Side-chain substitutions in a nanobody directed at a PilM-like protein

The target, a type IV pilus assembly PilM-like protein from Pasteurellaceae (possibly a single domain of it), has the sequence: MKKTNVVMPIGIWLRDNKVEAVWLEKPQWARNKPQINPAPEAHSATLPLMPQVNLPQRIMREMTVPIKPQRTNLLFISAILPNFVWERSIVVPQKLSDQECAQQCQHLLASELPVSLDKVWFDYHATPLKQGTLIEMSAVLIEHAKAHMEKFMPFKIHVLDSVSHALSRAFNHIKSDLPNDVLYLYADDDYCIAFQQKGYDFNILQNSGTDLTALFEQYCSRFDTKPENVCAYVRHDSEKHQQEFAQRGWIHCQTDLPMIALGLALWNVHA

The starting nanobody has the sequence: DVQLVESGGGLVQPGGSLRLSCAASESNIRGDVLAWYRQGPGEQRELVAVIENDERTIYADSVKGRFTISRDNAKNMVYLLMSNLRPEDTAVYYCNRLFEPPWGQGTQVTVSS

Predicted starting complex, target first:
């Protein structure tokens, strides 16, 4: 009855000494029409990370729709780069209960990780299949996850996601109708990431630098594949990139929004 | 792909010191998260030390205070300085990117009286 609080995801990503924040708001044309529920619009702000700055208060000042702090729970979501994350997918032939899936995940982690389970945070997601269960697992060293969250102190991070999952949501938000097996290429300031969901296999590769052509060639060689569809984003976009992507037949993803933070804002509270 | 090659192992008495080296051949390691692992006789491989791209370090409890991981990005090198060695530190030591399974040959460290 009386749970009137709204959960509002806020995607945050630390860049240098600044926080990139993204959140979703009701479109301006629909703000006074409570019976209509249109697709929300993404908004962003870049805020300094300094001891005297109250990040939640600063973010709330940037919102275009007034919120009531007593009725709105801000959920702050950040992410961990692929170089810090162990990820594995398996398909088991039985339909498993939630408890059975957790036991399978713990067993596999204990056998494959070179650290004891009390040194990692791990999670899984189970998907029922026609004949069996898909289990997607991830793990991160607790000391790394805590050190990452401490960079935002005294501001609390509620959820840590993987950068690859955040980017997948961001790409699909900006480019509708991407093929399910598209290869995503992402270039940031000094690293780049290639990742693809191919059937039940999740392939990912992170390199230093921003050379997406070299990253693509390394990905194809590493996974012995030649993807038919490629979608690429570069943080410092240029006409040279547009020409290169067109020559390669790559879909060019473009946005003024911070990509990782956008993907984090799209994190589904019920997922 | 890029191979990381370990060296510097040997035979040492308890309480002694060794410095292990790990060299990358073709790509720079500046953006990488790097780790030392070890595997003793009949044991599973265990994580010993991690050095992050911002040089933050993480150590296994069994080596904390005795081992120091470091990196030299200009030379594409990762090091493990091992001090106050104990017989239980006897193992083959491996260097790799964090959580990446293709393992090199490693370098043997033997601590014996």
């Amino acid at each position: 009855m009386k749970k009137t609080n709204v959960v509002m995801p806020i995607g945050i990503w630390l860049r240098d000494n600044k926080v990139e924040a993204v959140w979703l708001e009701k479109p301006q044309w629909a703000r006074n029409k409570p019976q209509i529920n249109p697709a929300p619009e993404a908004h962003s702000a870049t805020l300094p990370l300094m001891p005297q700055v109250n990040l939640p208060q600063r973010i709330m000042r940037e919102m275009t729709v007034p919120i009531k702090p007593q009725r709105t729970n801000l959920l702050f979501i950040s992410a961990i780069l692929p170089n810090f994350v162990w990820e594995r997918s398996i398909v088991v032939p039985q339909k498993l209960s939630d408890q059975e899936c957790a036991q399978q995940c713990q067993h596999l982690l204990a056998s494959e990780l070179p650290v004891s389970l009390d040194k990692v945070w791990f999670d899984y997601h189970a998907t029922p299949l026609k004949q069996g269960t898909l289990i997607e697992m991830s793990a991160v060293l607790i000391e790394h996850a805590k050190a990452h969250m401490e960079k935002f102190m005294p501001f609390k991070i509620h959820v840590l996601d993987s950068v690859s999952h955040a980017l997948s949501r961001a790409f699909n938000h900006i480019k509708s109708d991407l093929p399910n097996d598209v290869l995503y290429l992402y270039a940031d300031d000094d690293y780049c990431i290639a990742f693809q969901q191919k059937g039940y296999d999740f392939n990912i590769l992170q390199n230093s630098g921003t050379d997406l052509t070299a990253l693509f060639e390394q990905y194809c060689s590493r996974f012995d594949t030649k993807p038919e569809n490629v979608c690429a984003y570069v943080r410092h976009d240029s006409e040279k990139h547009q020409q290169e992507f067109a020559q390669r037949g790559w879909i060019h993803c473009q946005t003024d929004l911070p990509m990782i933070a956008l993907g984090l804002a799209l994190w589904n509270v019920h997922a | 792909d890029v191979q990381l090659v370990e060296s510097g192992g040997g035979l040492v008495q308890p309480g002694g010191s060794l410095r292990l080296s790990c060299a990358a051949s073709e790509s720079n390691i500046r953006g990488d998260v790097l780790a030392w692992y070890r595997q003793g006789p009949g044991e599973q491989r265990e994580l010993v030390a991690v050095i992050e791209n911002d040089e933050r370090t993480i150590y296994a409890d069994s080596v904390k205070g005795r081992f120091t991981i470091s990196r030299d990005n200009a030379k594409n090198m990762v090091y493990l300085l091992m001090s106050n060695l104990r017989p239980e530190d006897t193992a083959v030591y491996y260097c790799n990117r964090l959580f990446e399974p293709p393992w090199g040959q490693g370098t043997q460290v033997t601590v014996s009286s």

Residues are numbered sequentially along each chain, without an antibody numbering scheme. The site on the target combines a largely hydrophobic patch (Phe84, Val85, Trp86, Leu113, Pro114, Val115 and Leu141) with polar helical residues, including Asn83, Lys119, Glu143 and His144. All structures and effects on binding described here are computed, and none has been tested by experiment. Each mutant is compared with the parent sequence, meaning the best design at that point.

The substitution Glu52→Tyr, in CDR2, is predicted to weaken binding greatly. The glutamate lies against the target's Phe84 and forms a hydrogen bond with its His144. The mutant cannot be placed reliably on the target, so the loss of that bond is only a possible explanation.

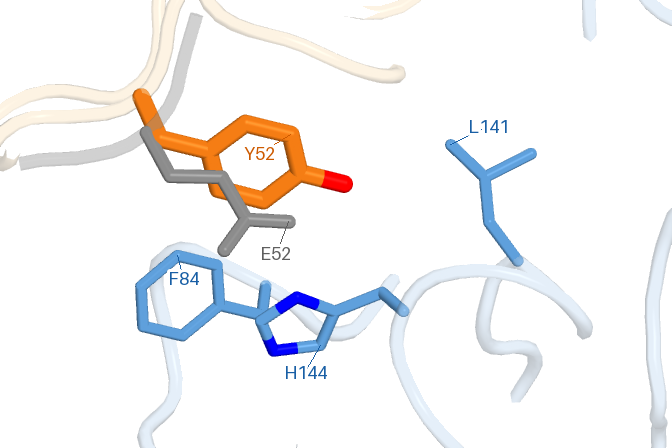
Glu52→Tyr near the target's Phe84, Leu141 and His144, with the old side chain in gray, the new one in orange and target residues in blue. The close-ups each come from a single predicted structure, whose polar contacts are dashed; only those that persist from model to model count as bonds in the text.

With Phe99→Trp, in CDR3, predicted affinity increases. The phenylalanine rests among the target's Phe84, Val85, Trp86, Leu113 and Leu141. Tryptophan stays in this patch, reaches Pro114 as well, and hydrogen-bonds to the backbone of Phe84. The indole ring probably helps by offering both a broader nonpolar face and an NH donor, which phenylalanine lacks. This mutant becomes the parent sequence.

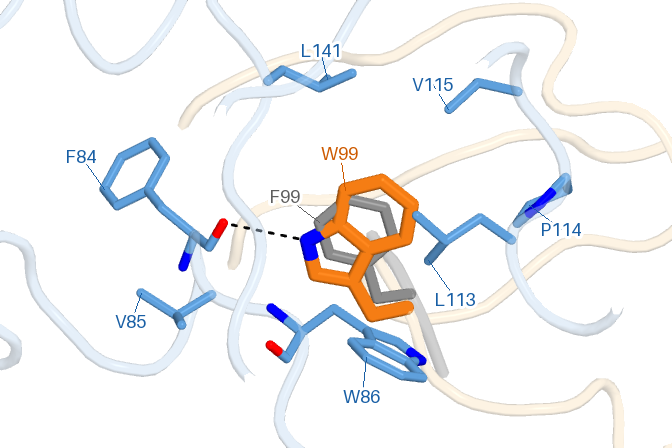
Phe99→Trp among the target's Phe84, Val85, Trp86, Leu113, Pro114, Val115 and Leu141.

Repeated in the Trp99 background, Glu52→Tyr is expected to give a much weaker binder. Tyrosine lies against the target's Phe84 and His144, as glutamate does, but makes no hydrogen bond to the histidine. The binder's Arg56 forms one instead, while its Ile58 loses contact with that residue. Aromatic packing appears to be a poor exchange for the carboxylate's bond.

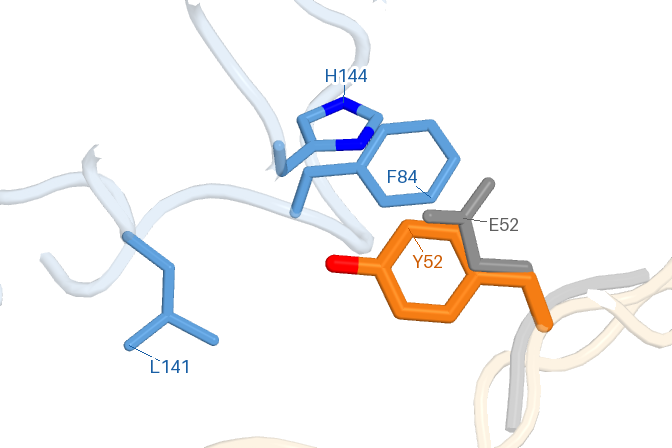
Glu52→Tyr in the Trp99 background, beside the target's Phe84, Leu141 and His144.

Arg30→Glu, in CDR1, leaves predicted affinity essentially unchanged. The arginine only grazes the target's Ser208, and the glutamate has no persistent partner. Elsewhere, the binder's Gln44 gains a hydrogen bond to the backbone of the target's Ala110. The charge reversal is probably tolerated because the side chain is peripheral, and the parent sequence is retained.

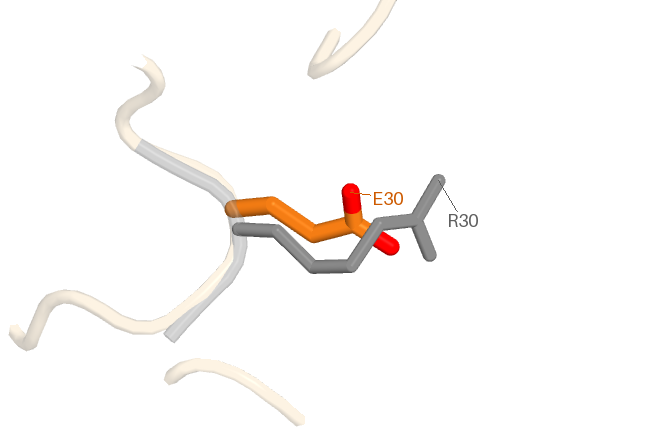
Arg30→Glu, with no target residue near enough to be drawn.

The predicted effect of Leu98→Met, in CDR3, is negative. In the parent sequence, the leucine makes only slight contact with the target's Asn83, Phe84 and His144, whereas methionine settles against Leu141. The added contact does not explain the decline, which may reflect the exchange of a branched side chain for a more flexible one.

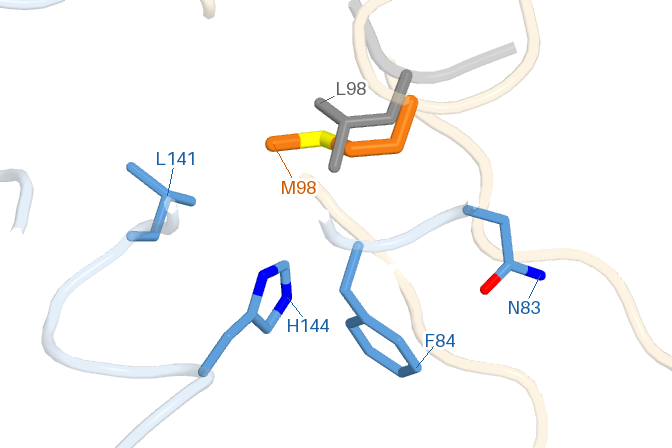
Leu98→Met near the target's Asn83, Phe84, Leu141 and His144.

Leu98→Val is predicted to bind far more weakly. Leucine's light contacts give way to a model with no dependable binding position. Valine is shorter and branches closer to the backbone. Taken with the methionine result, this suggests that leucine's particular shape matters, perhaps in supporting CDR3, and that hydrophobicity alone is insufficient.

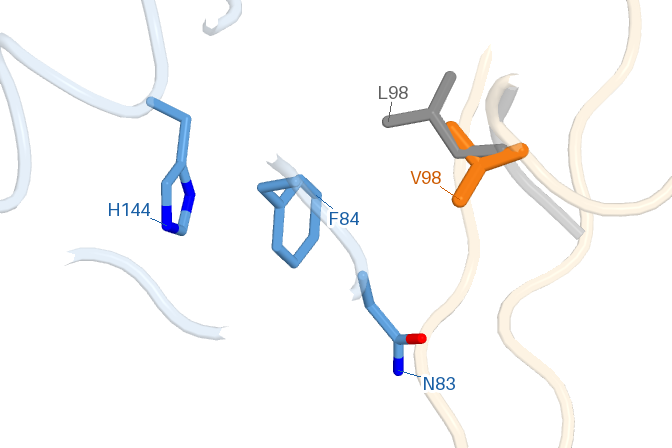
Leu98→Val near the target's Asn83, Phe84 and His144.

The CDR1 mutant Asn28→Asp is expected to bind about as well as the parent sequence. Asparagine hydrogen-bonds to the target's Ser208, and aspartate maintains a link through its own backbone. The two residues are similar in size, and the added charge seems to matter little here.

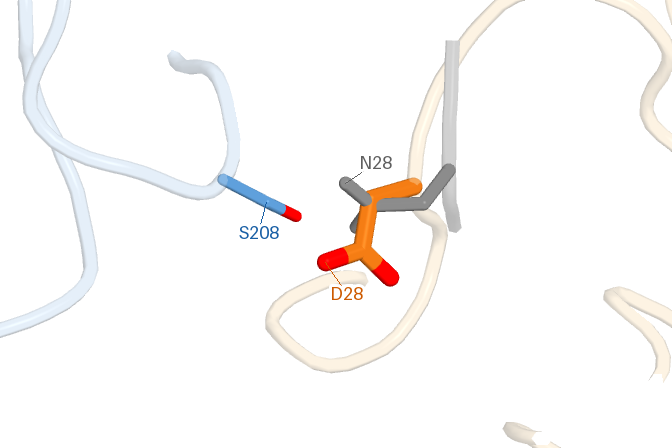
Asn28→Asp beside the target's Ser208.

For Glu100→Met, in CDR3, the predicted effect is neutral. A salt bridge to the target's Arg222 is replaced by packing against the same residue. Either the two interactions are of similar value or neither contributes much.

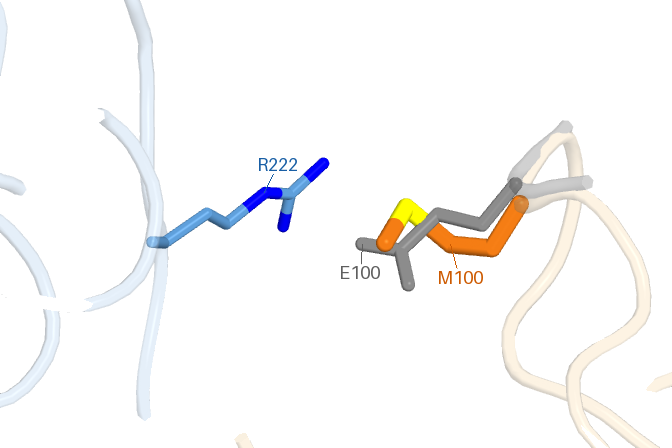
Glu100→Met beside the target's Arg222.

Glu100→Tyr produces no clear change in predicted affinity. Tyrosine gives up the salt bridge but both lies against the target's Arg222 and hydrogen-bonds to it. Acidic, aliphatic and aromatic side chains thus perform comparably, suggesting a permissive position. The parent sequence keeps Glu100.

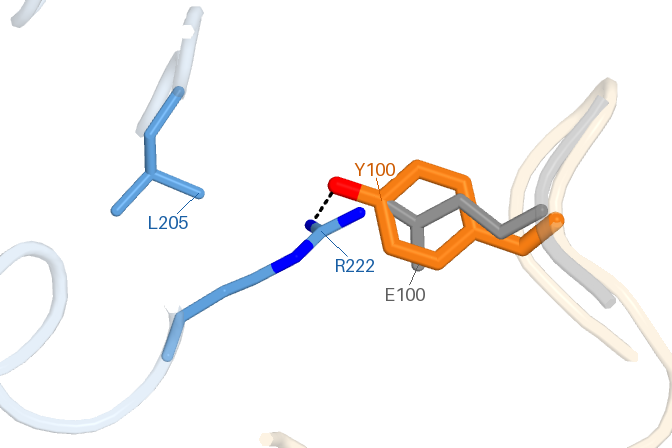
Glu100→Tyr near the target's Leu205 and Arg222.

Val33→Pro, in CDR1, is predicted to bind more tightly. Proline contacts the target's Asn83 and Phe84 just as valine does, so the visible differences lie elsewhere. The binder's Gln44 and Arg56 gain hydrogen bonds to the backbones of the target's Ala110 and Glu143, respectively, and its Leu98 now rests on Phe84. Proline restricts the backbone and may hold the loop in a way that seats the whole interface better. This mutant, carrying Pro33 and Trp99, becomes the parent sequence.

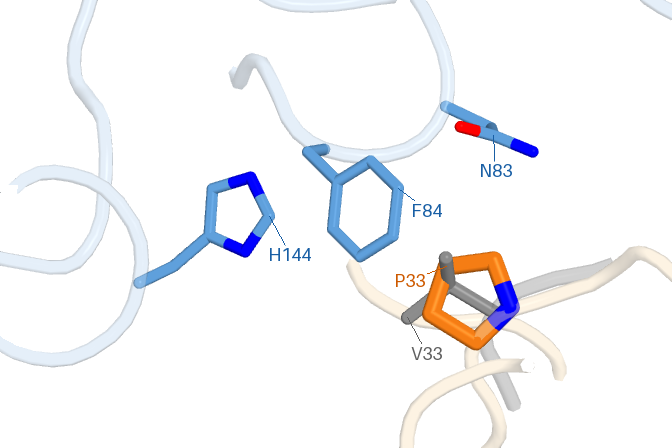
Val33→Pro near the target's Asn83, Phe84 and His144.

In this new background, Glu52→Tyr lowers predicted affinity. Tyrosine preserves the packing on the target's Phe84 and His144 but forfeits the hydrogen bond to His144. The binder's Arg56 also loses its bond to the Glu143 backbone, and its Leu98 separates from the target's Phe84 and Leu141. The penalty is smaller than before, but its recurrence in three backgrounds supports a preference for glutamate.

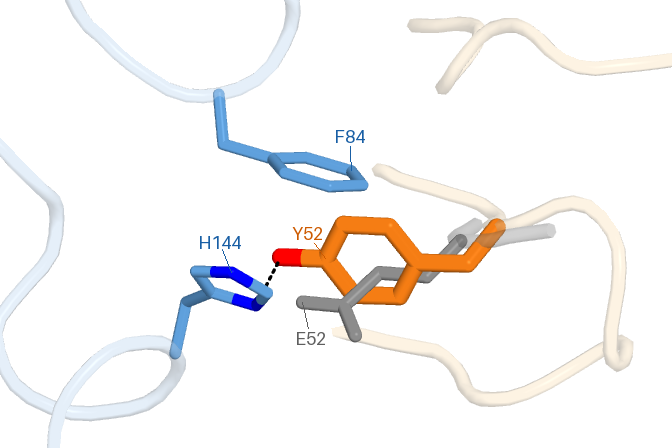
Glu52→Tyr in the Pro33 and Trp99 background, beside the target's Phe84 and His144.

With Arg56→Phe, in CDR2, predicted affinity decreases sharply. Arginine forms a salt bridge with the target's Glu143, hydrogen-bonds to its backbone, and lies against both it and Ala147. Phenylalanine touches His144 and Ala147 but can supply neither polar interaction, which is the likely cause. Although the backbone of the binder's Arg30 gains a bond to the target's Ser208, the framework loosens: Gln44 loses its bonds to the target's Ala110 and Ser111, and Leu47 its packing on Pro114.

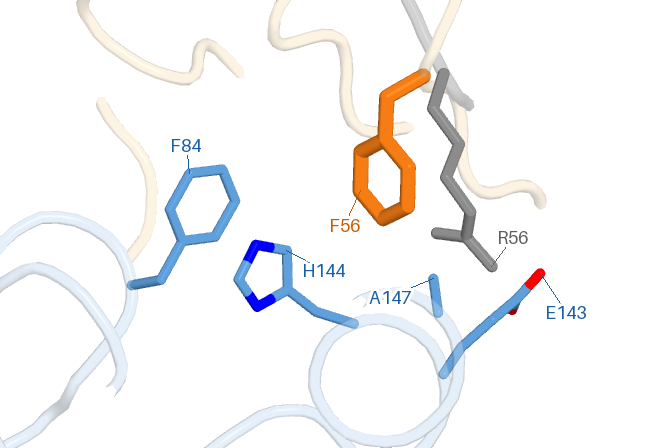
Arg56→Phe near the target's Phe84, Glu143, His144 and Ala147.

Asn53→Trp, also in CDR2, is expected to be a far weaker binder. Both side chains merely brush the target's Phe84, so the local contacts offer no explanation. Farther away, like charges approach each other, with the binder's Arg56 near the target's Lys151 and the binder's Asp61 near the target's Glu143. The binder's Trp99 gains contact with the target's Val120, but the framework hydrogen bonds from Gln44 and Leu47 disappear. The bulky ring may shift the nanobody as a whole.

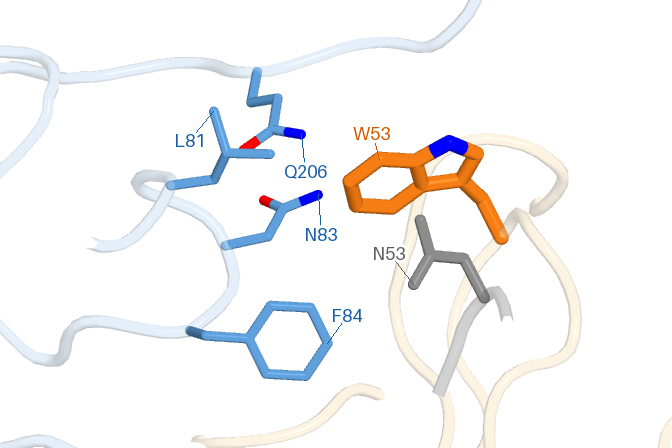
Asn53→Trp near the target's Leu81, Asn83, Phe84 and Gln206.

Gly31→Ile, in CDR1, has little net effect on predicted binding. Glycine scarcely meets the target's Asn83 and Ser208, while isoleucine rests against its Tyr191 and Ser208. However, the binder's Glu52 and Trp99 lose packing on the target's His144 and Phe84, respectively, and the binder's Arg97 approaches the similarly charged target residue Arg222. The peripheral gain may be offset by these changes, and the substitution is not retained.

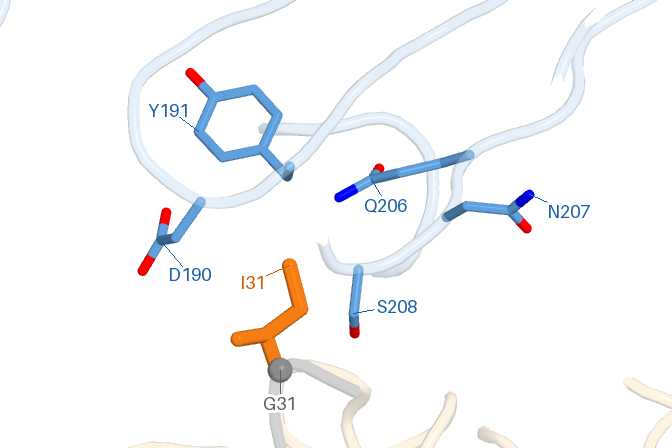
Gly31→Ile near the target's Asp190, Tyr191, Gln206, Asn207 and Ser208.

The best design overall carries Val33→Pro and Phe99→Trp. Its interface is modelled with confidence, and it is predicted to bind more tightly than the starting nanobody.

Its sequence is: DVQLVESGGGLVQPGGSLRLSCAASESNIRGDPLAWYRQGPGEQRELVAVIENDERTIYADSVKGRFTISRDNAKNMVYLLMSNLRPEDTAVYYCNRLWEPPWGQGTQVTVSS

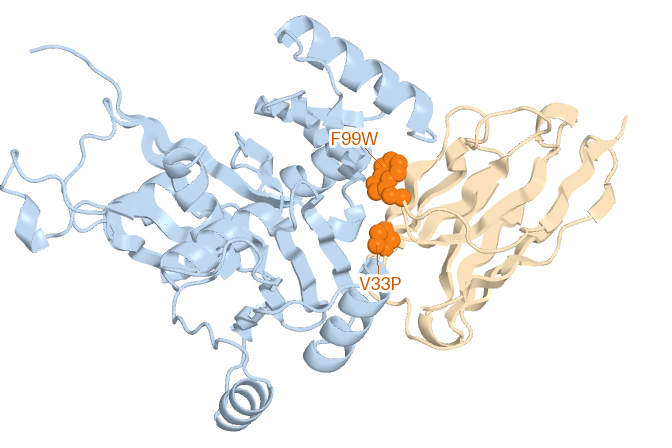
The final complex, with the target in pale blue, the binder in pale orange and the side chains that differ from the start as orange spheres.

For this target, the predictions favor a large aromatic donor, tryptophan, at binder position 99, where it covers the hydrophobic patch and bonds to the Phe84 backbone. They also favor leucine at 98 and proline at 33, both against the target's Phe84. On the polar side, they favor glutamate at 52 for the target's His144 and arginine at 56 for its Glu143.

The framework completes the modelled interface, although it was not varied. Its Tyr37 and Leu47 meet the target's Pro114, its Gln44 bonds to the backbone of Ala110 and Ser111, and its Asp61 and Lys64 pair with the target's Lys119 and Glu143. Binder positions 28, 30, 31 and 100 tolerate the substitutions examined without predicted benefit. The predictions disfavor the bulky aromatic residues tried at CDR2 positions 52, 53 and 56, as well as methionine or valine in place of Leu98.